# Nanobody design against a Gigaspora margarita calmodulin-dependent protein kinase

Target sequence: MFNKELLSDVSNDNILRLLYHASIDLEDSEEINEIGCYYQNGIGIEKDEHKAFIHYLKSSEMGSSKGTFQVGYCYENGIDVKKDEAMAFTYYQKSANMGNSKGTFQVGYCFENGIGTKKDEQKAFIYYQQSAEMVSRVG

Starting nanobody, numbered sequentially along the chain: EVQLVESGGGLVQAGESLRLSCAASGSLIGFNNSGWYRQPPGKQREGVAAIMFYGSELYAESVKGRFAISKANAKNTVYLQMNSLRPEDTAVYYCKVSPRGRDYWGQGTQVTVSS

Here is the predicted structure of the unmutated complex.
Amino acid sequence: MFNKELLSDVSNDNILRLLYHASIDLEDSEEINEIGCYYQNGIGIEKDEHKAFIHYLKSSEMGSSKGTFQVGYCYENGIDVKKDEAMAFTYYQKSANMGNSKGTFQVGYCFENGIGTKKDEQKAFIYYQQSAEMVSRVG
Amino acid sequence: EVQLVESGGGLVQAGESLRLSCAASGSLIGFNNSGWYRQPPGKQREGVAAIMFYGSELYAESVKGRFAISKANAKNTVYLQMNSLRPEDTAVYYCKVSPRGRDYWGQGTQVTVSS
Repeated sequence: MFNKELLSDVSNDNILRLLYHASIDLEDSEEINEIGCYYQNGIGIEKDEHKAFIHYLKSSEMGSSKGTFQVGYCYENGIDVKKDEAMAFTYYQKSANMGNSKGTFQVGYCFENGIGTKKDEQKAFIYYQQSAEMVSRVG
Repeated sequence: EVQLVESGGGLVQAGESLRLSCAASGSLIGFNNSGWYRQPPGKQREGVAAIMFYGSELYAESVKGRFAISKANAKNTVYLQMNSLRPEDTAVYYCKVSPRGRDYWGQGTQVTVSS
């Protein structure tokens, strides 16, 4: 961390450093997703689900598979947005198509439980198997 | 429903280490965001560290480099390793798990760090 003295004087320095890096790096989608996570969980700053969702949505629009997954999670659980299982499924599929193993797992979960899609245990099994293969290759 | 059992708190001297554990009942710890929160004497509860279900770790600046959050999905347990403890880390520490956006909290464990 360069210039640590300036950044270490406030109680939420971690989020300030992330915001500073994002402004310099000019739209790093993974850093924007991480800012959303800090707001969602209230780590070092006050929890703010609206700011969490906005950052996840921006991260997703910039091509982050993690941000795309998080938008789906927000729709599934009504975080800053009205619960919408069809939108949740759409975003989980998009995340899975981007190669995100958690998105792939969640598509399987949606098929197993009929979340935003028709229940289909055979497809659920296929997606779970694909997700497991992704994790075993990358870790 | 998720039930959380915390352990590992206590009284230690500055510079020492403690490891907090939070064992969850149920089946979904690895699918859910988990975190550690603390309430210092006379202050509001604040977030210390979280681990996203996909493994990313978040830390408050005051603990970054000293605390490490981890999980063992096979044991359905979340850990907080607290190194180089300082008197300002004195607080009641709470474990939280957030299945499907619903927060479940442990009972809290006291950590006291004497100078």

All structures and binding effects described here are computed, not measured.

## CDR loops and the target's helices

The first candidate combines G30R, F53Y, Y54W and S56T. Binder Gly30 has no stable contact, Phe53 rests on target Phe69 and Lys102, Tyr54 hydrogen-bonds to target Asn33 and Gln70, and Ser56 grazes target Lys66. Following these mutations, the complex shows impaired predicted binding. The nanobody docks differently, with Tyr53 on target His55 and Lys58 and Trp54 near target Leu19 and Ala22. No single mutation can be blamed, and the starting sequence remains the working design.

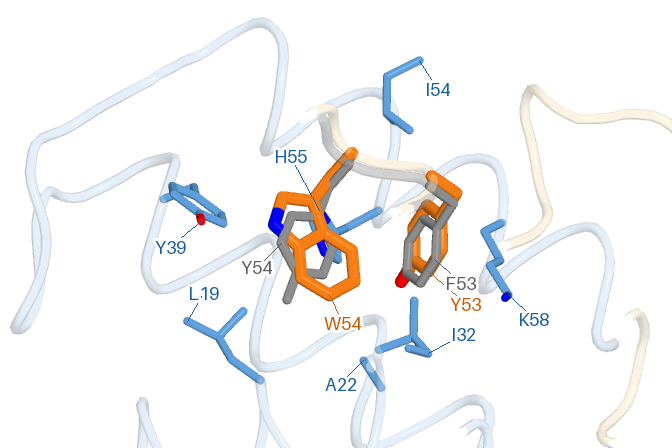
Y54W and F53Y near target Leu19, Ala22, His55 and Lys58, with the old binder laid onto the new pose (old side chains gray, new ones orange, target residues blue). Dashes in these pictures mark polar contacts in a single prediction; the description keeps to bonds found in a majority of the models.

Next come G30D, L58G, R100T and G101M. Binder Gly30 is free, while Leu58 lies against target Cys37, Tyr38 and Ile43. Arg100 pairs with target Glu76 and bonds to Tyr109, and the Gly101 backbone bonds to target Tyr73. Predicted binding deteriorates sharply, and no reliable pose emerges. Removing a hydrophobic contact and a salt bridge together may be too costly.

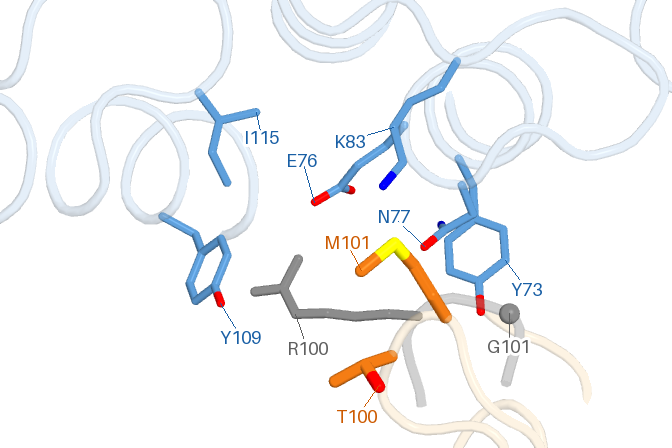
G101M and R100T laid onto the earlier pose, near target Tyr73, Glu76 and Tyr109.

M52Y, F53I, S98L and G101T alter binder residues that touch target Cys37 (Met52), Phe69 and Lys102 (Phe53), and Tyr73 (the backbones of Ser98 and Gly101). The short version: likely much worse binding. The model cannot place this candidate with confidence, so the cause is unresolved.

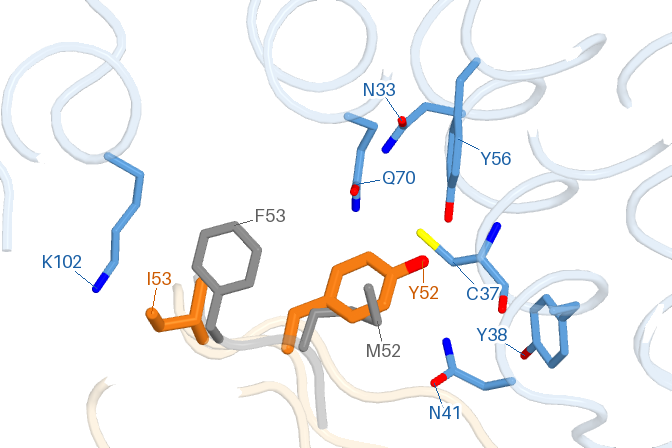
M52Y and F53I laid onto the earlier pose, near target Cys37, Gln70 and Lys102.

S98D alone changes a CDR3 serine whose backbone hydrogen-bonds to target Tyr73. Our calculations indicate that it favors complex formation, and S98D enters the working design. Asp98 keeps the same backbone bond, so the contacts do not explain the gain. A carboxylate may suit the nearby amides of target Gln40 and Asn41.

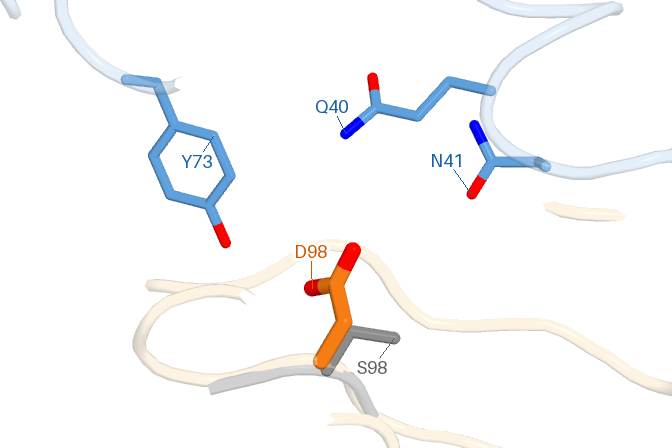
S98D beside target Gln40, Asn41 and Tyr73.

## CDR2 at target Lys66, Phe69 and Lys102

F53P replaces the binder ring that sits on target Phe69 and Lys102. The modelled interaction loses strength against the working design. Pro53 retains only Lys102, the pose shifts, and binder Glu61 leaves target Asp13. Proline probably cannot reach Phe69, and it also constrains the loop backbone.

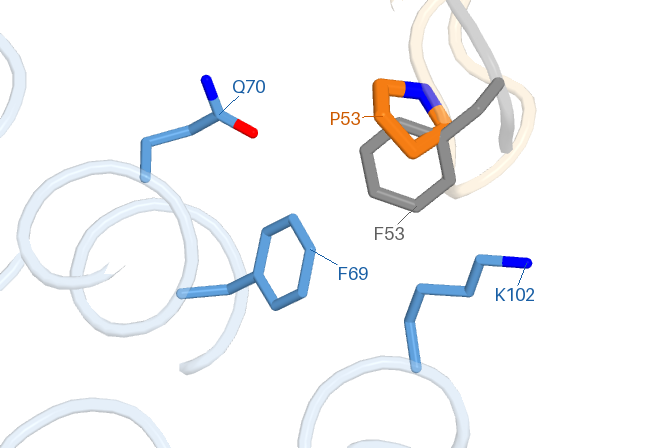
F53P beside target Phe69, Gln70 and Lys102.

Y54W is tested alone, at a tyrosine that in the working design leans only on target Lys66. The variant is predicted to bind more tightly, and the mutation is kept. Trp54 touches target Cys37 and Gln70 as well as Lys66, and binder Phe31 gains contact with target Lys102. The larger indole plausibly covers more of this surface, a fit it did not make in the first candidate's different pose.

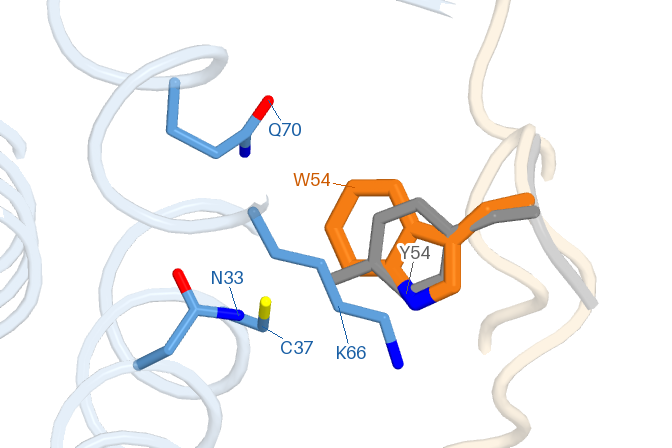
Y54W among target Asn33, Cys37, Lys66 and Gln70.

## The Tyr73 region and the Tyr38 patch

Another candidate carries Y59W, D98M, R100L and D103E. Binder Tyr59 brushes target Asn14, Tyr38 and Ile43. Asp98 and Arg100 bond to target Tyr73 through their backbones, Arg100 also bonds to target Tyr109, and Asp103 forms a salt bridge with target Lys47. Following these mutations, the complex shows severely impaired predicted binding and no dependable pose. Two charged CDR3 residues become hydrophobic, which may suit this polar surface poorly.

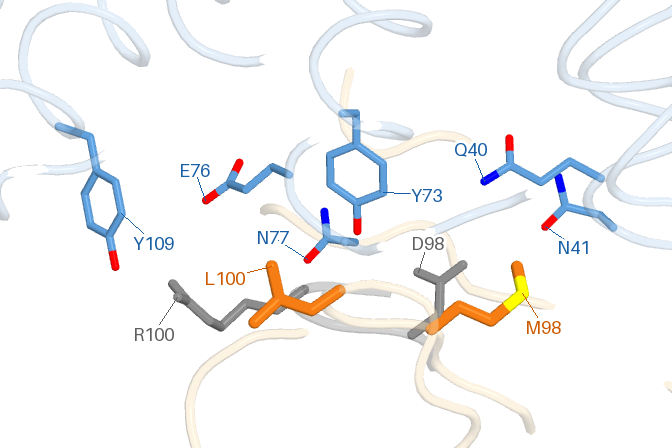
R100L and D98M laid onto the earlier pose, near target Gln40, Tyr73 and Tyr109.

F31Y, F53W, L58F and Y59W enlarge four binder side chains. Phe31 contacts target Phe69, Tyr73, Lys102 and Phe105, and Phe53 shares Phe69 and Lys102. Leu58 covers target Glu34, Cys37, Tyr38 and Ile43, with Tyr59 lightly touching nearby. Predicted binding deteriorates. Trp53 adds a hydrogen bond to target Gln70 and Trp59 a backbone bond to target Asn12. However, Tyr31 keeps only Phe105, Phe58 loses Ile43, and the backbone bond between binder Gly47 and target Gly44 disappears. The added bulk seems to disturb the existing fit.

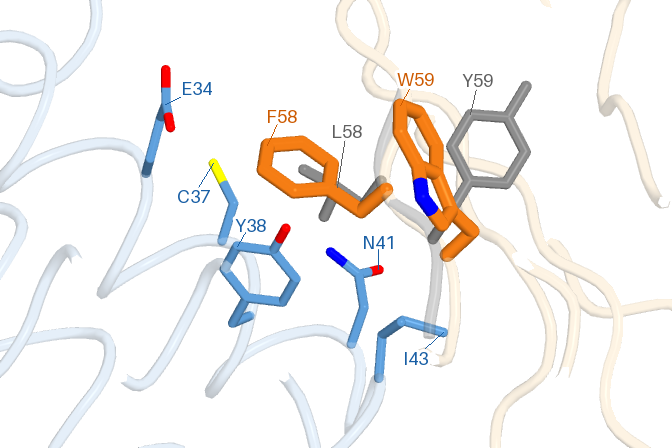
L58F and Y59W beside target Glu34, Cys37, Tyr38 and Ile43.

N33V, A50I, F53Y and D98F are made together. Binder Asn33 skims target Gln40 and Asn41, Ala50 nestles against target Asn41 and Ile43, Phe53 lies on target Phe69 and Lys102, and Asp98 bonds to target Tyr73. In short, binding is likely much worse, with no credible pose. Several hydrophobic groups may crowd the amides of Gln40 and Asn41, though none is tested separately.

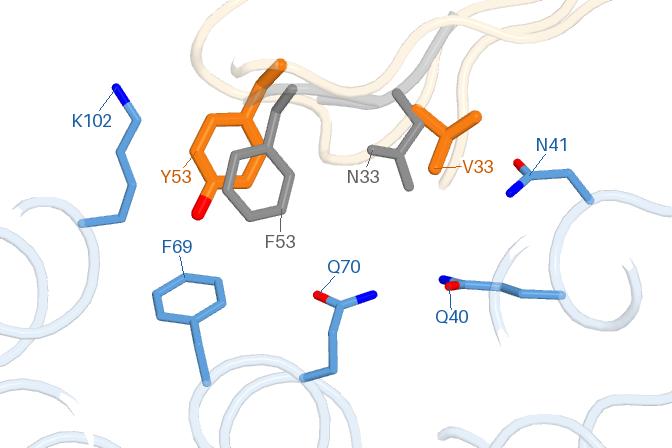
F53Y and N33V laid onto the earlier pose, near target Gln40, Asn41, Phe69 and Lys102.

R100G removes the side chain of a binder residue that bonds to target Tyr109 and, through its backbone, to Tyr73. Our calculations indicate that this strongly disfavors complex formation, and they yield no trustworthy pose. Besides giving up side-chain contact, a second glycine beside Gly101 may leave CDR3 too flexible.

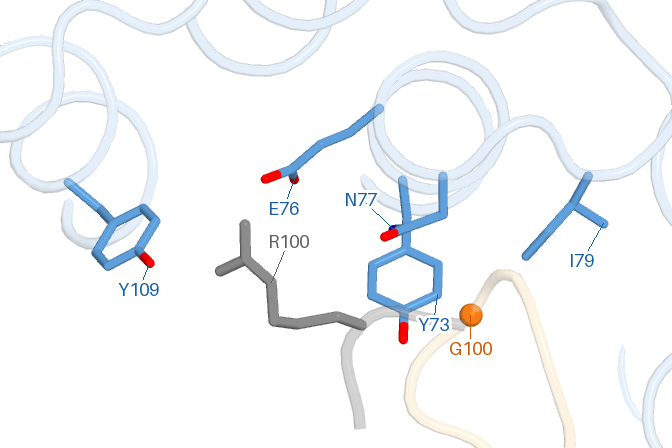
R100G laid onto the earlier pose, near target Tyr73, Glu76 and Tyr109.

## CDR1 between target Asn41 and Tyr109

G30R alone puts a long, positive side chain at a binder position with no lasting target contact. The modelled interaction loses a great deal of strength against the working design. Arg30 finds no partner, while binder Phe31 loses target Lys102, Asp98 its bond to target Tyr73, and Arg100 its bond to target Tyr109. In this loop context, arginine appears to unsettle other contacts without adding its own.

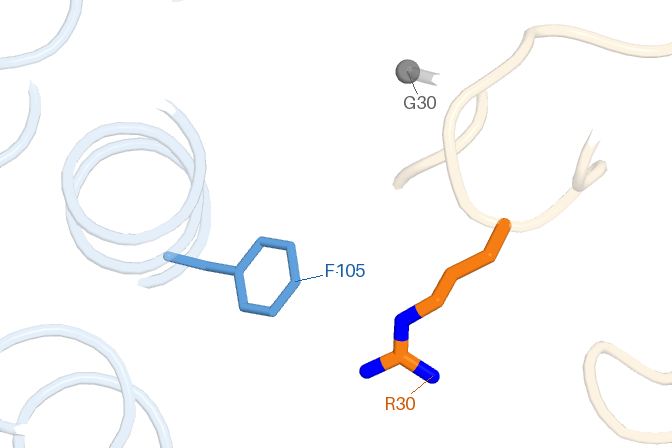
G30R near target Phe105, with the old binder laid onto the new pose.

G30R is then combined with F31L, N33S and P99V. Binder Gly30 is unengaged, and Phe31 touches target Phe69, Tyr73, Lys102 and Phe105. Binder Asn33 only grazes target Gln40 and Asn41, as Pro99 does Tyr73. This variant is predicted to bind more tightly than the working design, and all four mutations carry forward.

Arg30 now forms a salt bridge with target Glu76, hydrogen-bonds to Gln106 and lies against Tyr109. Ser33 bonds to target Asn41, while Leu31 and Val99 make only glancing contact. Binder Asn32 gains target Gln70 and Tyr73, and Asp98 gains target Gln40. The bonds from binder Gly47 to target Gly44, the Asp98 backbone to Tyr73, and Arg100 to Tyr109 are lost. Given how G30R fares alone, the accompanying mutations probably let CDR1 settle differently, but the credit belongs to the set.

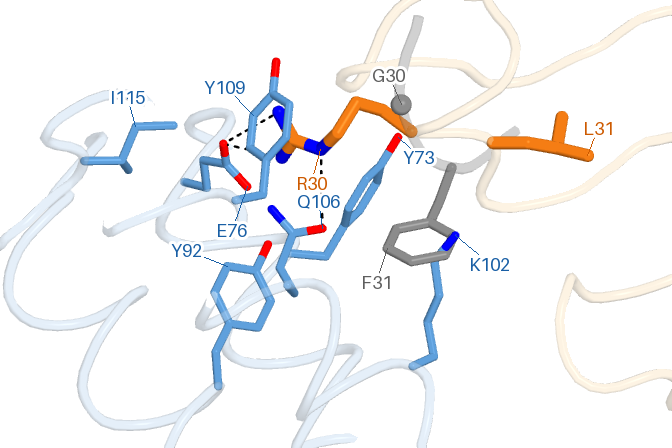
G30R and F31L beside target Glu76, Lys102, Gln106 and Tyr109.

I29S, L31I, S33I and R100G follow. Binder Ile29 rests on target Phe105 and makes a backbone bond to Lys102, which Leu31 just brushes. Ser33 bonds to target Asn41, and the Arg100 backbone to target Tyr73. With these mutations, the complex shows greatly impaired predicted binding. Ser29, Ile31 and Gly100 hold no steady contacts, and Ile33 touches Asn41 without a hydrogen bond. The pose shifts, bringing binder Trp54 onto target Phe69 and Lys102 while Asn32, Met52 and Phe53 lose contacts. Several anchors seem to give way at once.

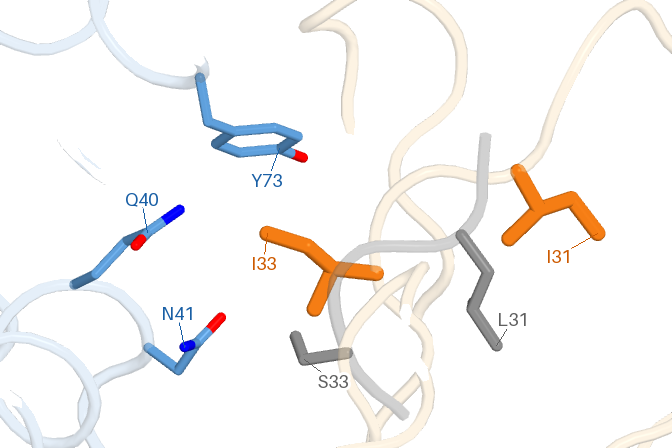
S33I and L31I near target Gln40, Asn41 and Tyr73.

L31V shortens a binder side chain that only brushes target Lys102. Predicted binding remains comparable, and the working design keeps leucine. Val31 makes no stable contact, while backbone bonds appear from binder Gly47 to target Gly44 and from Tyr59 to target Tyr38. Position 31 apparently contributes little directly in this arrangement of CDR1.

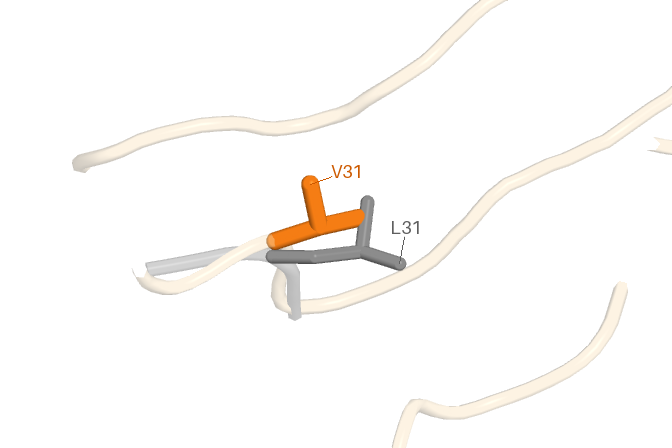
L31V, with no target residue close enough to be drawn.

S33G removes the binder serine that hydrogen-bonds to target Asn41. The short version: likely much worse binding. Gly33 no longer holds the target, and a backbone bond gained between binder Tyr59 and target Tyr38 does not compensate. The small hydroxyl side chain probably matters, although added loop flexibility could also contribute.

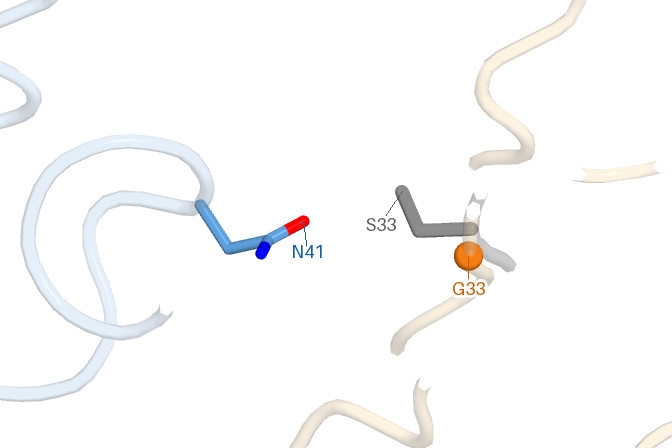
S33G beside target Asn41.

## CDR3 and the edge of CDR2

G101R replaces the binder glycine whose backbone bonds to target Tyr73. Our calculations indicate that it strongly disfavors complex formation, leaving no reliable pose. The loop may need glycine's small size or backbone freedom here, which also fits the earlier candidates carrying methionine and threonine.

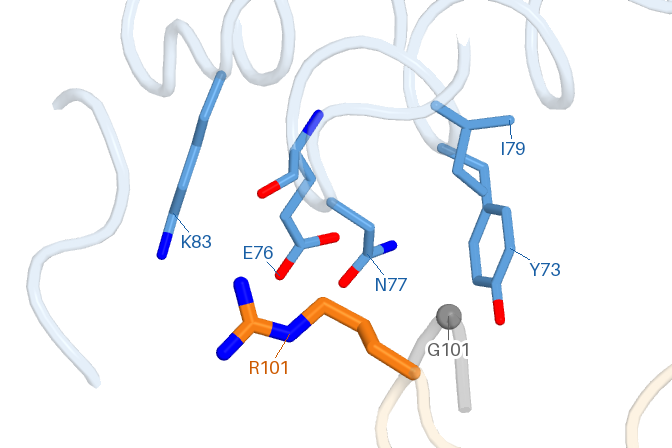
G101R laid onto the earlier pose, near target Tyr73, Glu76 and Asn77.

L31P, F53V, K96R and G101D come next. Binder Leu31 grazes target Lys102, Phe53 rests on target Phe69 and Lys102, Lys96 sits near the like-charged target Lys47, and Gly101 bonds to target Tyr73. The modelled interaction is far weaker than the working design's. None of the new residues holds a contact, the pose shifts, and binder Arg30 and Asp98 stop packing against target Tyr109 and Tyr73, respectively. Positions 53 and 101 are plausible causes, since each is sensitive to a single mutation.

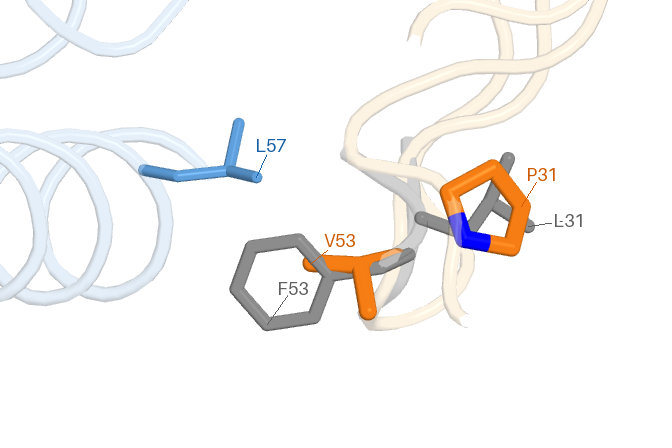
F53V and L31P with target Leu57, the old binder laid onto the new pose.

Y59S removes a binder ring that lightly touches target Asn12, Asn14, Tyr38 and Ile43. The variant is predicted to bind about as tightly as the working design, which stays unchanged. Ser59 makes a backbone hydrogen bond to target Asn14, and the ring seems dispensable.

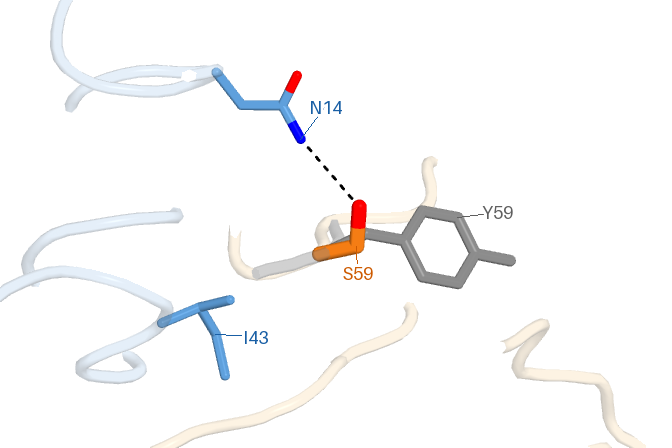
Y59S beside target Asn14 and Ile43.

## The whole interface

The best design carries G30R, F31L, N33S, Y54W, S98D and P99V. It is predicted to bind far better than the starting nanobody, with a confidently modelled interface.

Final sequence: EVQLVESGGGLVQAGESLRLSCAASGSLIRLNSSGWYRQPPGKQREGVAAIMFWGSELYAESVKGRFAISKANAKNTVYLQMNSLRPEDTAVYYCKVDVRGRDYWGQGTQVTVSS

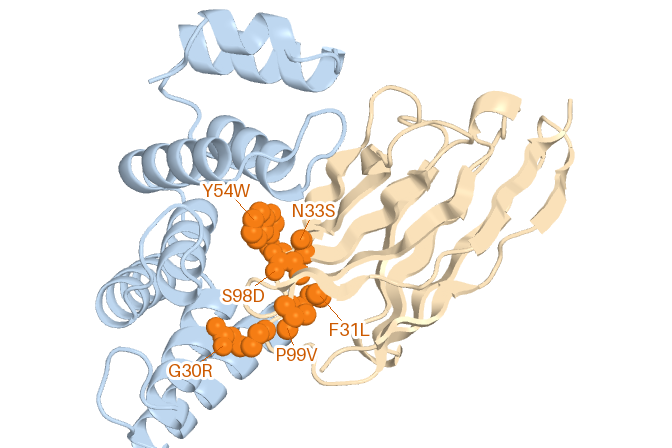
The final complex, with the target pale blue, the binder pale orange and side chains that differ from the start as orange spheres.

The predictions favor aromatic residues at the CDR2 tip: Phe53 on target Phe69 and Lys102, and Trp54 across target Cys37, Lys66 and Gln70. Binder Tyr37, Ala50, Met52 and Leu58 cover the patch around target Cys37, Tyr38 and Ile43, and candidates that resize the last three fare worse, though always alongside other mutations.

Around target Gln40, Asn41, Gln70 and Tyr73, the models prefer compact polar side chains, namely binder Asn32, Ser33 and Asp98. CDR3 does best with Arg100 and Gly101, whose backbones bond to Tyr73, while Asp103 pairs with target Lys47. In CDR1, Ile29 covers target Phe105 and Arg30 reaches target Glu76, Gln106 and Tyr109, but that arginine is favored only in the design that also has Leu31, Ser33 and Val99.

Valine at binder position 31 and serine at 59 are tolerated. The predictions argue against proline at 53, glycine at 33 or 100, a large side chain at 101, and enlarging several contact residues at once.